User: The target is a putative gamma-glutamylcyclotransferase, and the starting design is a 73-residue minibinder. What site does it cover?

Target sequence: MEQLFSYGTLRSKEVQMRLFNKTLTSTPDQLLGYKLKSLKIEEEFGMADYVVVVPSDNHEDTIHGVVFNVTTEDLAKVDLFESNAYRRVSVKLNSGITAWVYMES

Starting binder: MPFDLMAFKTNIRLLGVQFVDAKTEEEAGAVLRKMRRAIAEGRRAGTAEMQDSFDRASRKVDGLVEDRRRRNQ

A model of the two together, with the target as the first chain:
Amino acid sequence: MEQLFSYGTLRSKEVQMRLFNKTLTSTPDQLLGYKLKSLKIEEEFGMADYVVVVPSDNHEDTIHGVVFNVTTEDLAKVDLFESNAYRRVSVKLNSGITAWVYMES
Amino acid sequence: MPFDLMAFKTNIRLLGVQFVDAKTEEEAGAVLRKMRRAIAEGRRAGTAEMQDSFDRASRKVDGLVEDRRRRNQ
Repeated sequence: MEQLFSYGTLRSKEVQMRLFNKTLTSTPDQLLGYKLKSLKIEEEFGMADYVVVVPSDNHEDTIHGVVFNVTTEDLAKVDLFESNAYRRVSVKLNSGITAWVYMES
Repeated sequence: MPFDLMAFKTNIRLLGVQFVDAKTEEEAGAVLRKMRRAIAEGRRAGTAEMQDSFDRASRKVDGLVEDRRRRNQ
């Protein structure tokens, strides 16, 4: 099982059902020392506005999200689902859990 | 209501995953029809500015079809 931190679209039960054919159990958690940044990025369907996770100089900056327990197969589906503007990075959450998060590629 | 390009992009991404994951050619064909129908509707209902996105989506779908064909050889 893998741990995946999400602050976006994957929290939608509708998206989960379409992507995994099941809903996922989630636990609230926080990513400390990071902030959200809006960027205009060229991606596979053209230019689009994206929100990306970036390190912050302010250690008090916090991203609130949820952690999913996912199989390796589910994680591969998320990799295909996410825009090619993102890549998967391993981080340590406030709870002490190590989890995957999608950051700017 | 204006055409929702973001909803279109999300739908194509989800259908793309379903196409890659399809266990049978019948399932894959059904998903392919859904993707092509969505693109055709987007071309008809979307703005002139959106047509580049539909062209890109069509190329993505064609690529997925070719990738599956190569896997099955």

Advisor: The target offers an acidic stretch, Glu42 to Glu44, followed by Phe45, and a helical surface where Leu19, Leu80 and Phe81 lie among charged residues. Binder helix 1 spans both regions, while helix 3 meets the stretch around Phe45. All structures and binding effects here are computed, and only experiments could confirm them. Each variant is compared with the template, the best design so far.

User: What does Leu14Asn do in binder helix 1?

Advisor: It is computed to be strongly unfavorable. Leu14 rests against the target's Arg18, Leu19 and Phe81, and with asparagine there is no reliably predicted complex. A polar amide probably suits this greasy patch poorly.

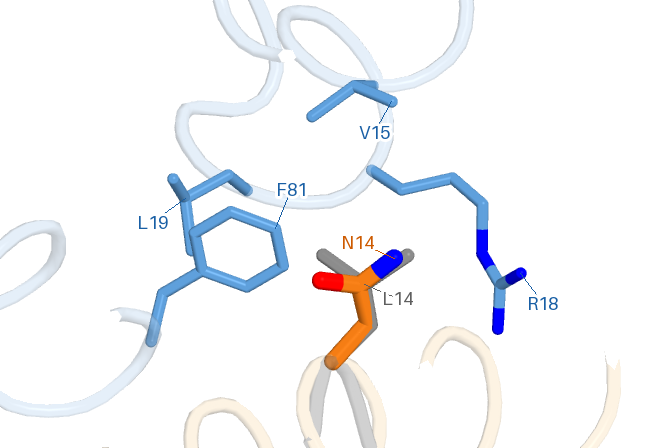
Leu14Asn is overlaid on the template's pose, with the old side chain gray, the new one orange, and target Val15, Arg18, Leu19 and Phe81 blue. Here and below, any dashes link polar atoms that lie close in one sampled model; only those that persist from model to model count as bonds in the text.

User: What about Lys9Leu in helix 1 with Lys60Arg in helix 3?

Advisor: The pair is computed to be unfavorable. Leu9 still touches target Phe45 and adds Ala48, but gives up lysine's salt bridge to Glu43. Arg60 preserves the contacts with target Glu44 and Phe45. Among other shifts, binder Arg13 loses its bridges to Glu43 and Glu44. Poorer charge pairing may be the cost, though neither mutation can be blamed individually.

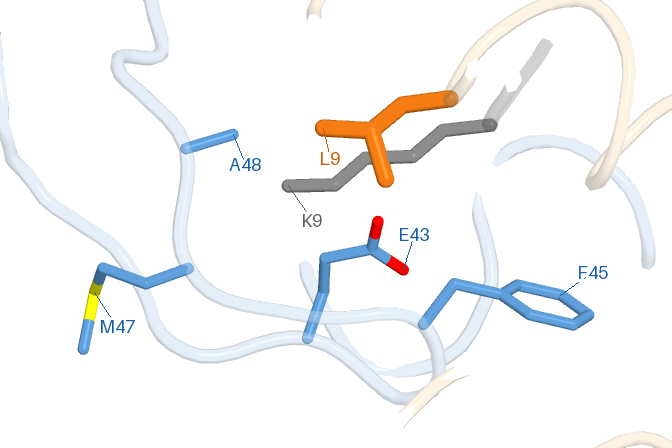
Lys9Leu is shown with target Glu43, Phe45, Met47 and Ala48.

User: How does Asn11Trp in helix 1 fare?

Advisor: This variant is computed to be highly unfavorable. Asn11 hydrogen bonds to target Arg18, whereas the tryptophan variant cannot be placed with confidence. The bulky ring lacks asparagine's acceptor oxygen, which may explain the result.

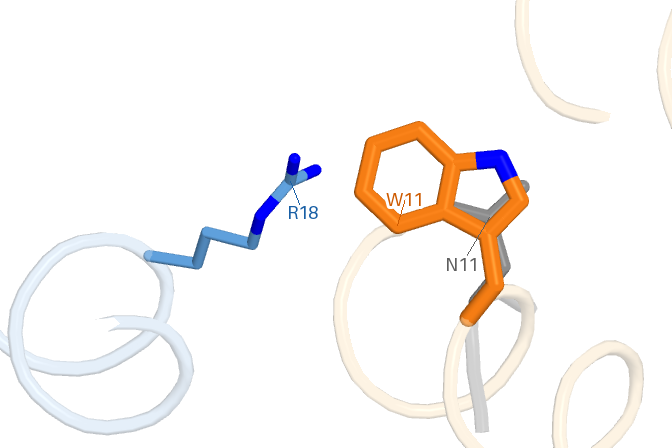
Asn11Trp appears beside target Arg18.

User: And Lys60Thr?

Advisor: It is computed to be unfavorable. Threonine stays against target Glu44 and Phe45, but a hydrogen bond to Glu44's backbone replaces the salt bridge. Binder Lys9 and Arg13 also lose their bridges to target Glu43, although Arg13 gains one to Glu82. The short, branched side chain may support this loop less well.

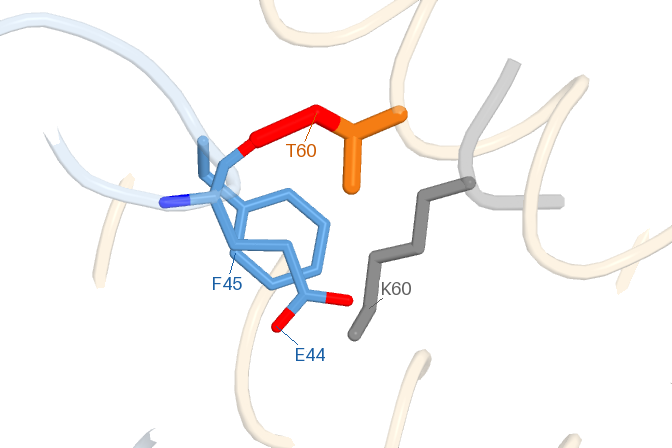
Lys60Thr is drawn with target Glu44 and Phe45.

User: What happens with Ile12Val in helix 1?

Advisor: The effect is computed to be roughly neutral, so the template stays. Both side chains touch target Phe45, suggesting that isoleucine's extra carbon adds little.

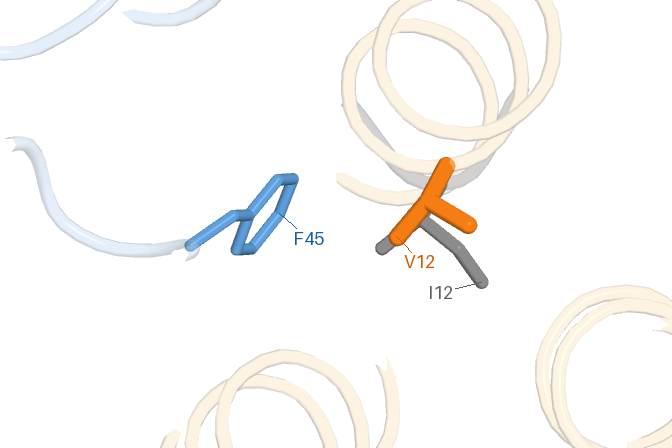
Ile12Val is shown next to target Phe45.

User: How about Thr10Met with Val17Tyr, both in helix 1?

Advisor: Together they are computed to be very unfavorable. In the template, Thr10 touches target Phe81, and Val17 nestles among Leu19, Lys77, Leu80 and Phe81. The variant has no dependable modelled arrangement. Crowding is plausible, but either enlargement could be responsible.

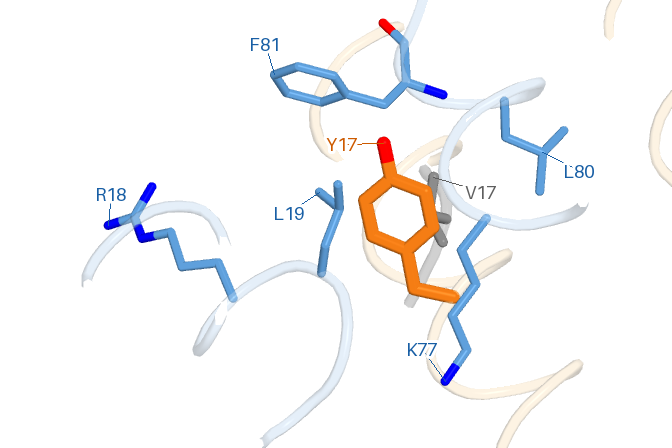
Val17Tyr appears among target Arg18, Leu19, Lys77, Leu80 and Phe81.

User: What does Lys60Tyr do?

Advisor: It is computed to be favorable, and Tyr60 enters the template. Tyrosine gives up lysine's packing and salt bridge with target Glu44 but stays against Phe45. Binder Arg13 also loses a hydrogen bond to target Tyr50. The gain comes without new partners, so perhaps an aromatic ring suits Phe45 better than a flexible chain does.

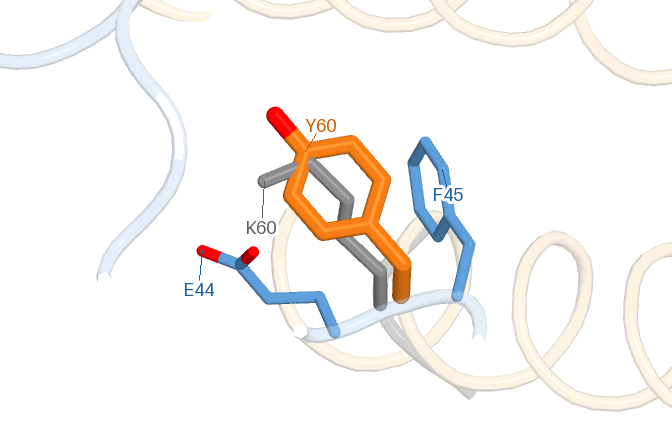
Lys60Tyr is drawn with target Glu44 and Phe45.

User: And Arg13Ile in helix 1 with Arg56Met in helix 3?

Advisor: That combination is computed to be strongly unfavorable, with no trustworthy complex. In the template, Arg13 pairs with target Glu43 and Glu44 and lies against Phe45, Phe81 and Ser83, while Arg56 pairs with Glu42. Removing both positive charges probably spoils the match to the acidic stretch, but their shares cannot be separated.

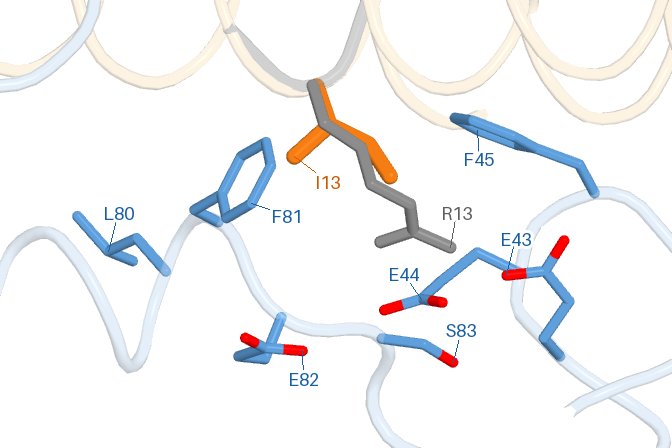
Arg13Ile is overlaid on the template's pose, near target Glu43, Glu44, Phe45, Phe81 and Ser83.

User: What comes of Thr10Val with Arg56Gly?

Advisor: This pair is computed to be about neutral, and neither mutation is kept. Val10 touches target Phe81 as threonine does. Gly56 only grazes target Glu44 and Phe45, losing arginine's packing and its Glu42 bridge, and binder Gln18 loses its hydrogen bond to the backbone of target Arg18. The contacts do not explain why these losses cost so little.

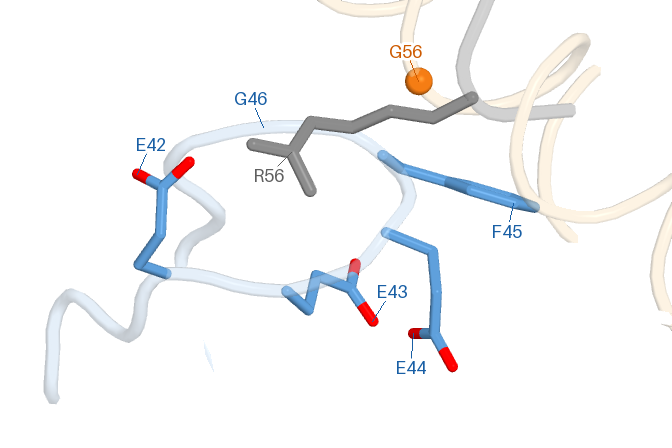
Arg56Gly is shown along target Glu42 through Gly46.

User: And Thr10Val with Arg13Tyr?

Advisor: These mutations are computed to be highly unfavorable. No convincing placement emerges, so the new contacts are unknown. Since Val10 is tolerated in the previous variant, suspicion falls on Tyr13, which cannot reproduce arginine's salt bridges to target Glu43 and Glu44.

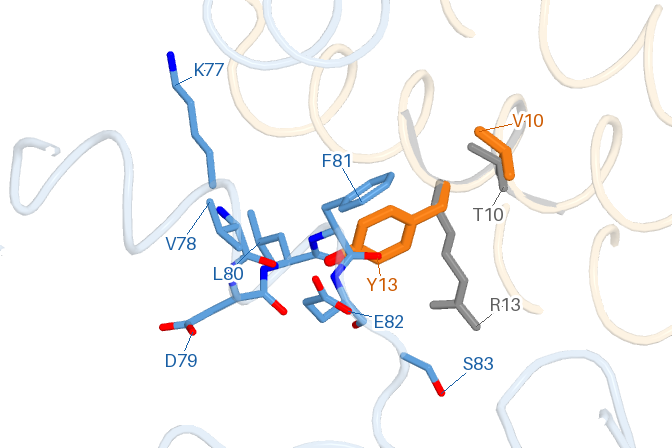
Arg13Tyr and Thr10Val are overlaid on the template's pose, with target Lys77 through Ser83.

User: How do Leu15Gly and Asp21Trp fare in helix 1?

Advisor: They are computed to be strongly favorable, and both join the template. Position 15 only brushes target Arg18 before and after. Asp21 has a salt bridge to target Lys77, whereas Trp21 spreads across Glu73, Ala76, Lys77 and Leu80. Binder Gln18 shifts its hydrogen bond from the backbone of target Arg18 to its side chain, and binder Ala57 leaves target Phe45. The broad ring plausibly helps by covering nonpolar atoms on the target helix, though this pair does not isolate it.

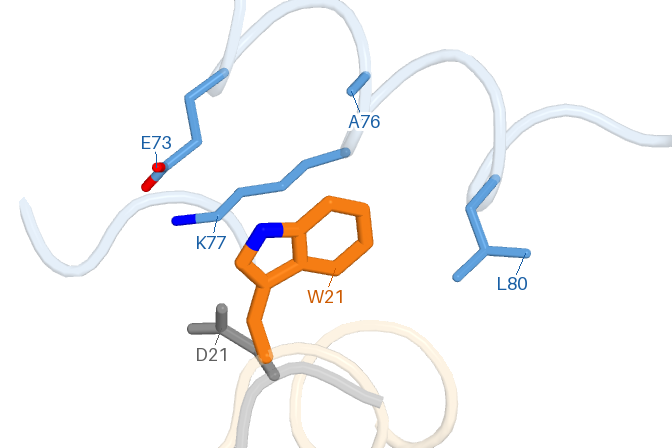
Asp21Trp appears with target Glu73, Ala76, Lys77 and Leu80.

User: What about Gly16His with Trp21Ala, in the same helix?

Advisor: The variant is computed to be very unfavorable. His16, like glycine, hardly reaches target Leu80, while Ala21 makes no lasting contact with the target. Losing tryptophan's packing seems the likelier cause, although histidine may contribute.

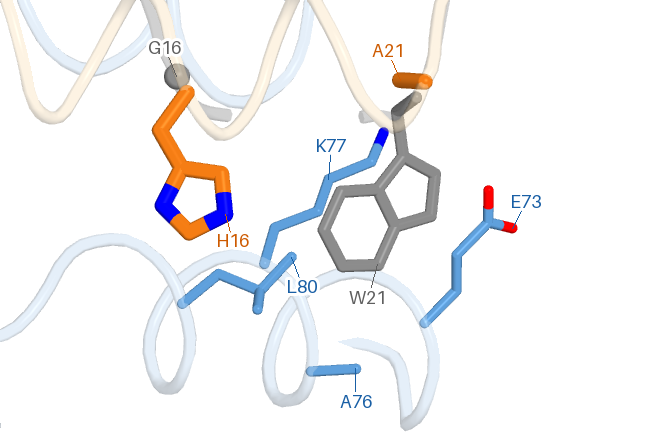
Trp21Ala and Gly16His are shown with target Glu73, Ala76, Lys77 and Leu80.

User: What is the effect of Ile12Tyr?

Advisor: It is computed to be strongly unfavorable. Ile12 leans on target Phe45, and tyrosine leaves the binder's placement uncertain. Given that valine is tolerated, this position may have room only for a modest aliphatic side chain.

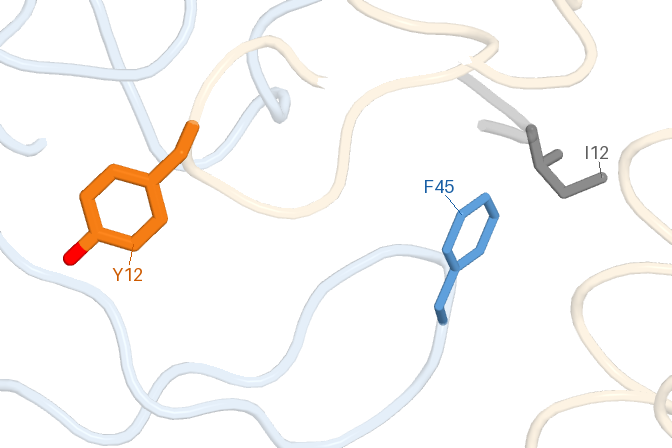
Ile12Tyr is overlaid on the template's pose beside target Phe45.

User: And Trp21Leu?

Advisor: Leucine here is computed to be highly unfavorable. It retains target Lys77 and Leu80 but misses Glu73 and Ala76. Binder Val17 also loses contact with Lys77, and Gln18 its hydrogen bond to target Arg18. This single mutation shows that Trp21 matters in the predictions, probably for its breadth as well as its hydrophobicity.

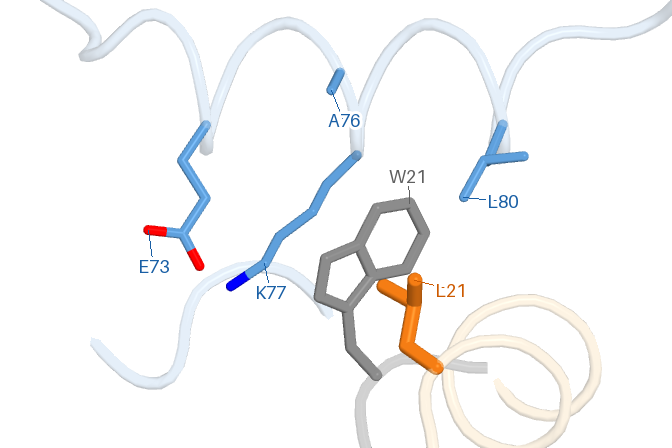
Trp21Leu is drawn against target Glu73, Ala76, Lys77 and Leu80.

User: How does Arg56Lys turn out?

Advisor: The swap is computed to be very unfavorable, yielding no reliable complex. Arg56 bridges to target Glu42 and lies along Glu44, Phe45 and Gly46. Lysine keeps the charge without the flat guanidinium group, yet glycine, which has neither, is tolerated alongside Val10 in an earlier template. The contacts leave this difference unexplained.

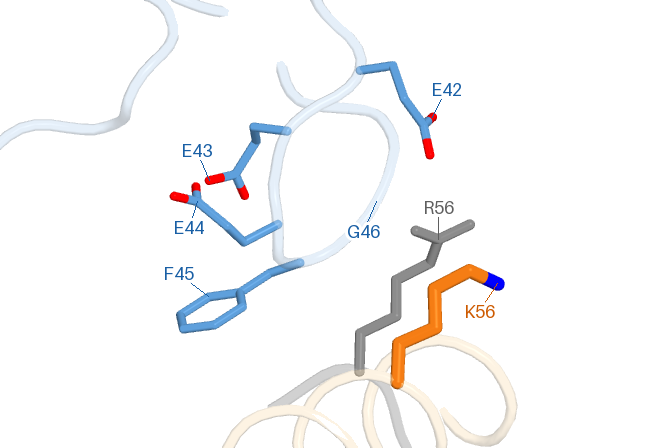
Arg56Lys is overlaid on the template's pose along target Glu42 through Gly46.

User: What does Tyr60Leu do?

Advisor: This mutation is computed to be strongly unfavorable. Tyr60 sits against target Phe45, while the leucine variant has no well-defined placement. Leucine offers neither tyrosine's ring nor lysine's reach and charge, so hydrophobicity alone appears insufficient.

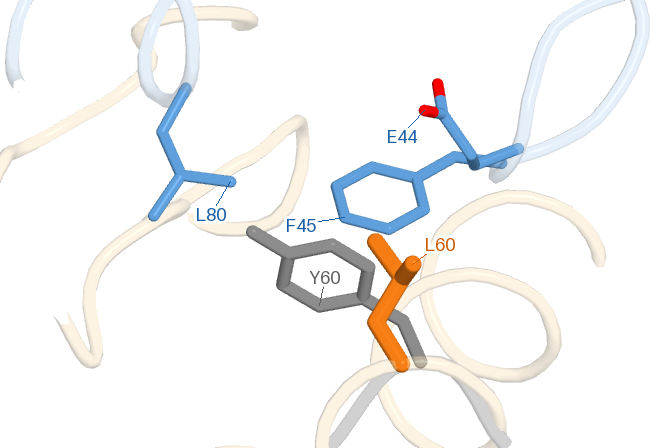
Tyr60Leu is overlaid on the template's pose with target Glu44, Phe45 and Leu80.

User: Which design comes out best overall?

Advisor: The one carrying Leu15Gly, Asp21Trp and Lys60Tyr is computed to be far more favorable than the start, and its interface is predicted with confidence.

Final binder: MPFDLMAFKTNIRLGGVQFVWAKTEEEAGAVLRKMRRAIAEGRRAGTAEMQDSFDRASRYVDGLVEDRRRRNQ

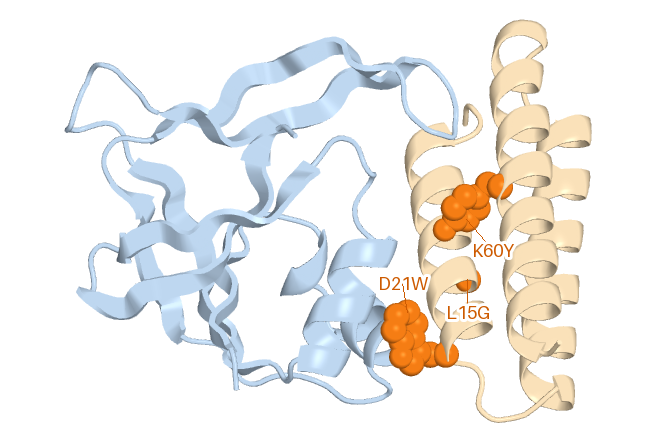
The final complex shows the target in pale blue and the binder in pale orange, with side chains that differ from the start as orange spheres.

User: What does this target want from a binder?

Advisor: On the target's helical surface, the predictions favor nonpolar packing: a broad tryptophan at binder position 21 over Glu73, Ala76, Lys77 and Leu80, with binder Leu14 and Val17 against Leu19 and Phe81. Beside them, the binder's Asn11 and Gln18 supply amides that hydrogen bond to target Arg18.

At the acidic stretch, they favor keeping binder Lys9, Arg13 and Arg56, although the evidence for the first two comes from paired mutations and that for Arg56 is mixed. Target Phe45 is best served by tyrosine at binder position 60 and isoleucine or valine at 12.

The predictions disfavor a polar amide at 14, large rings at 11 or 12, smaller side chains at 21, lysine at 56, and threonine or leucine at 60. Paired mutations also caution against removing the charge at 13 or enlarging 10 and 17 together.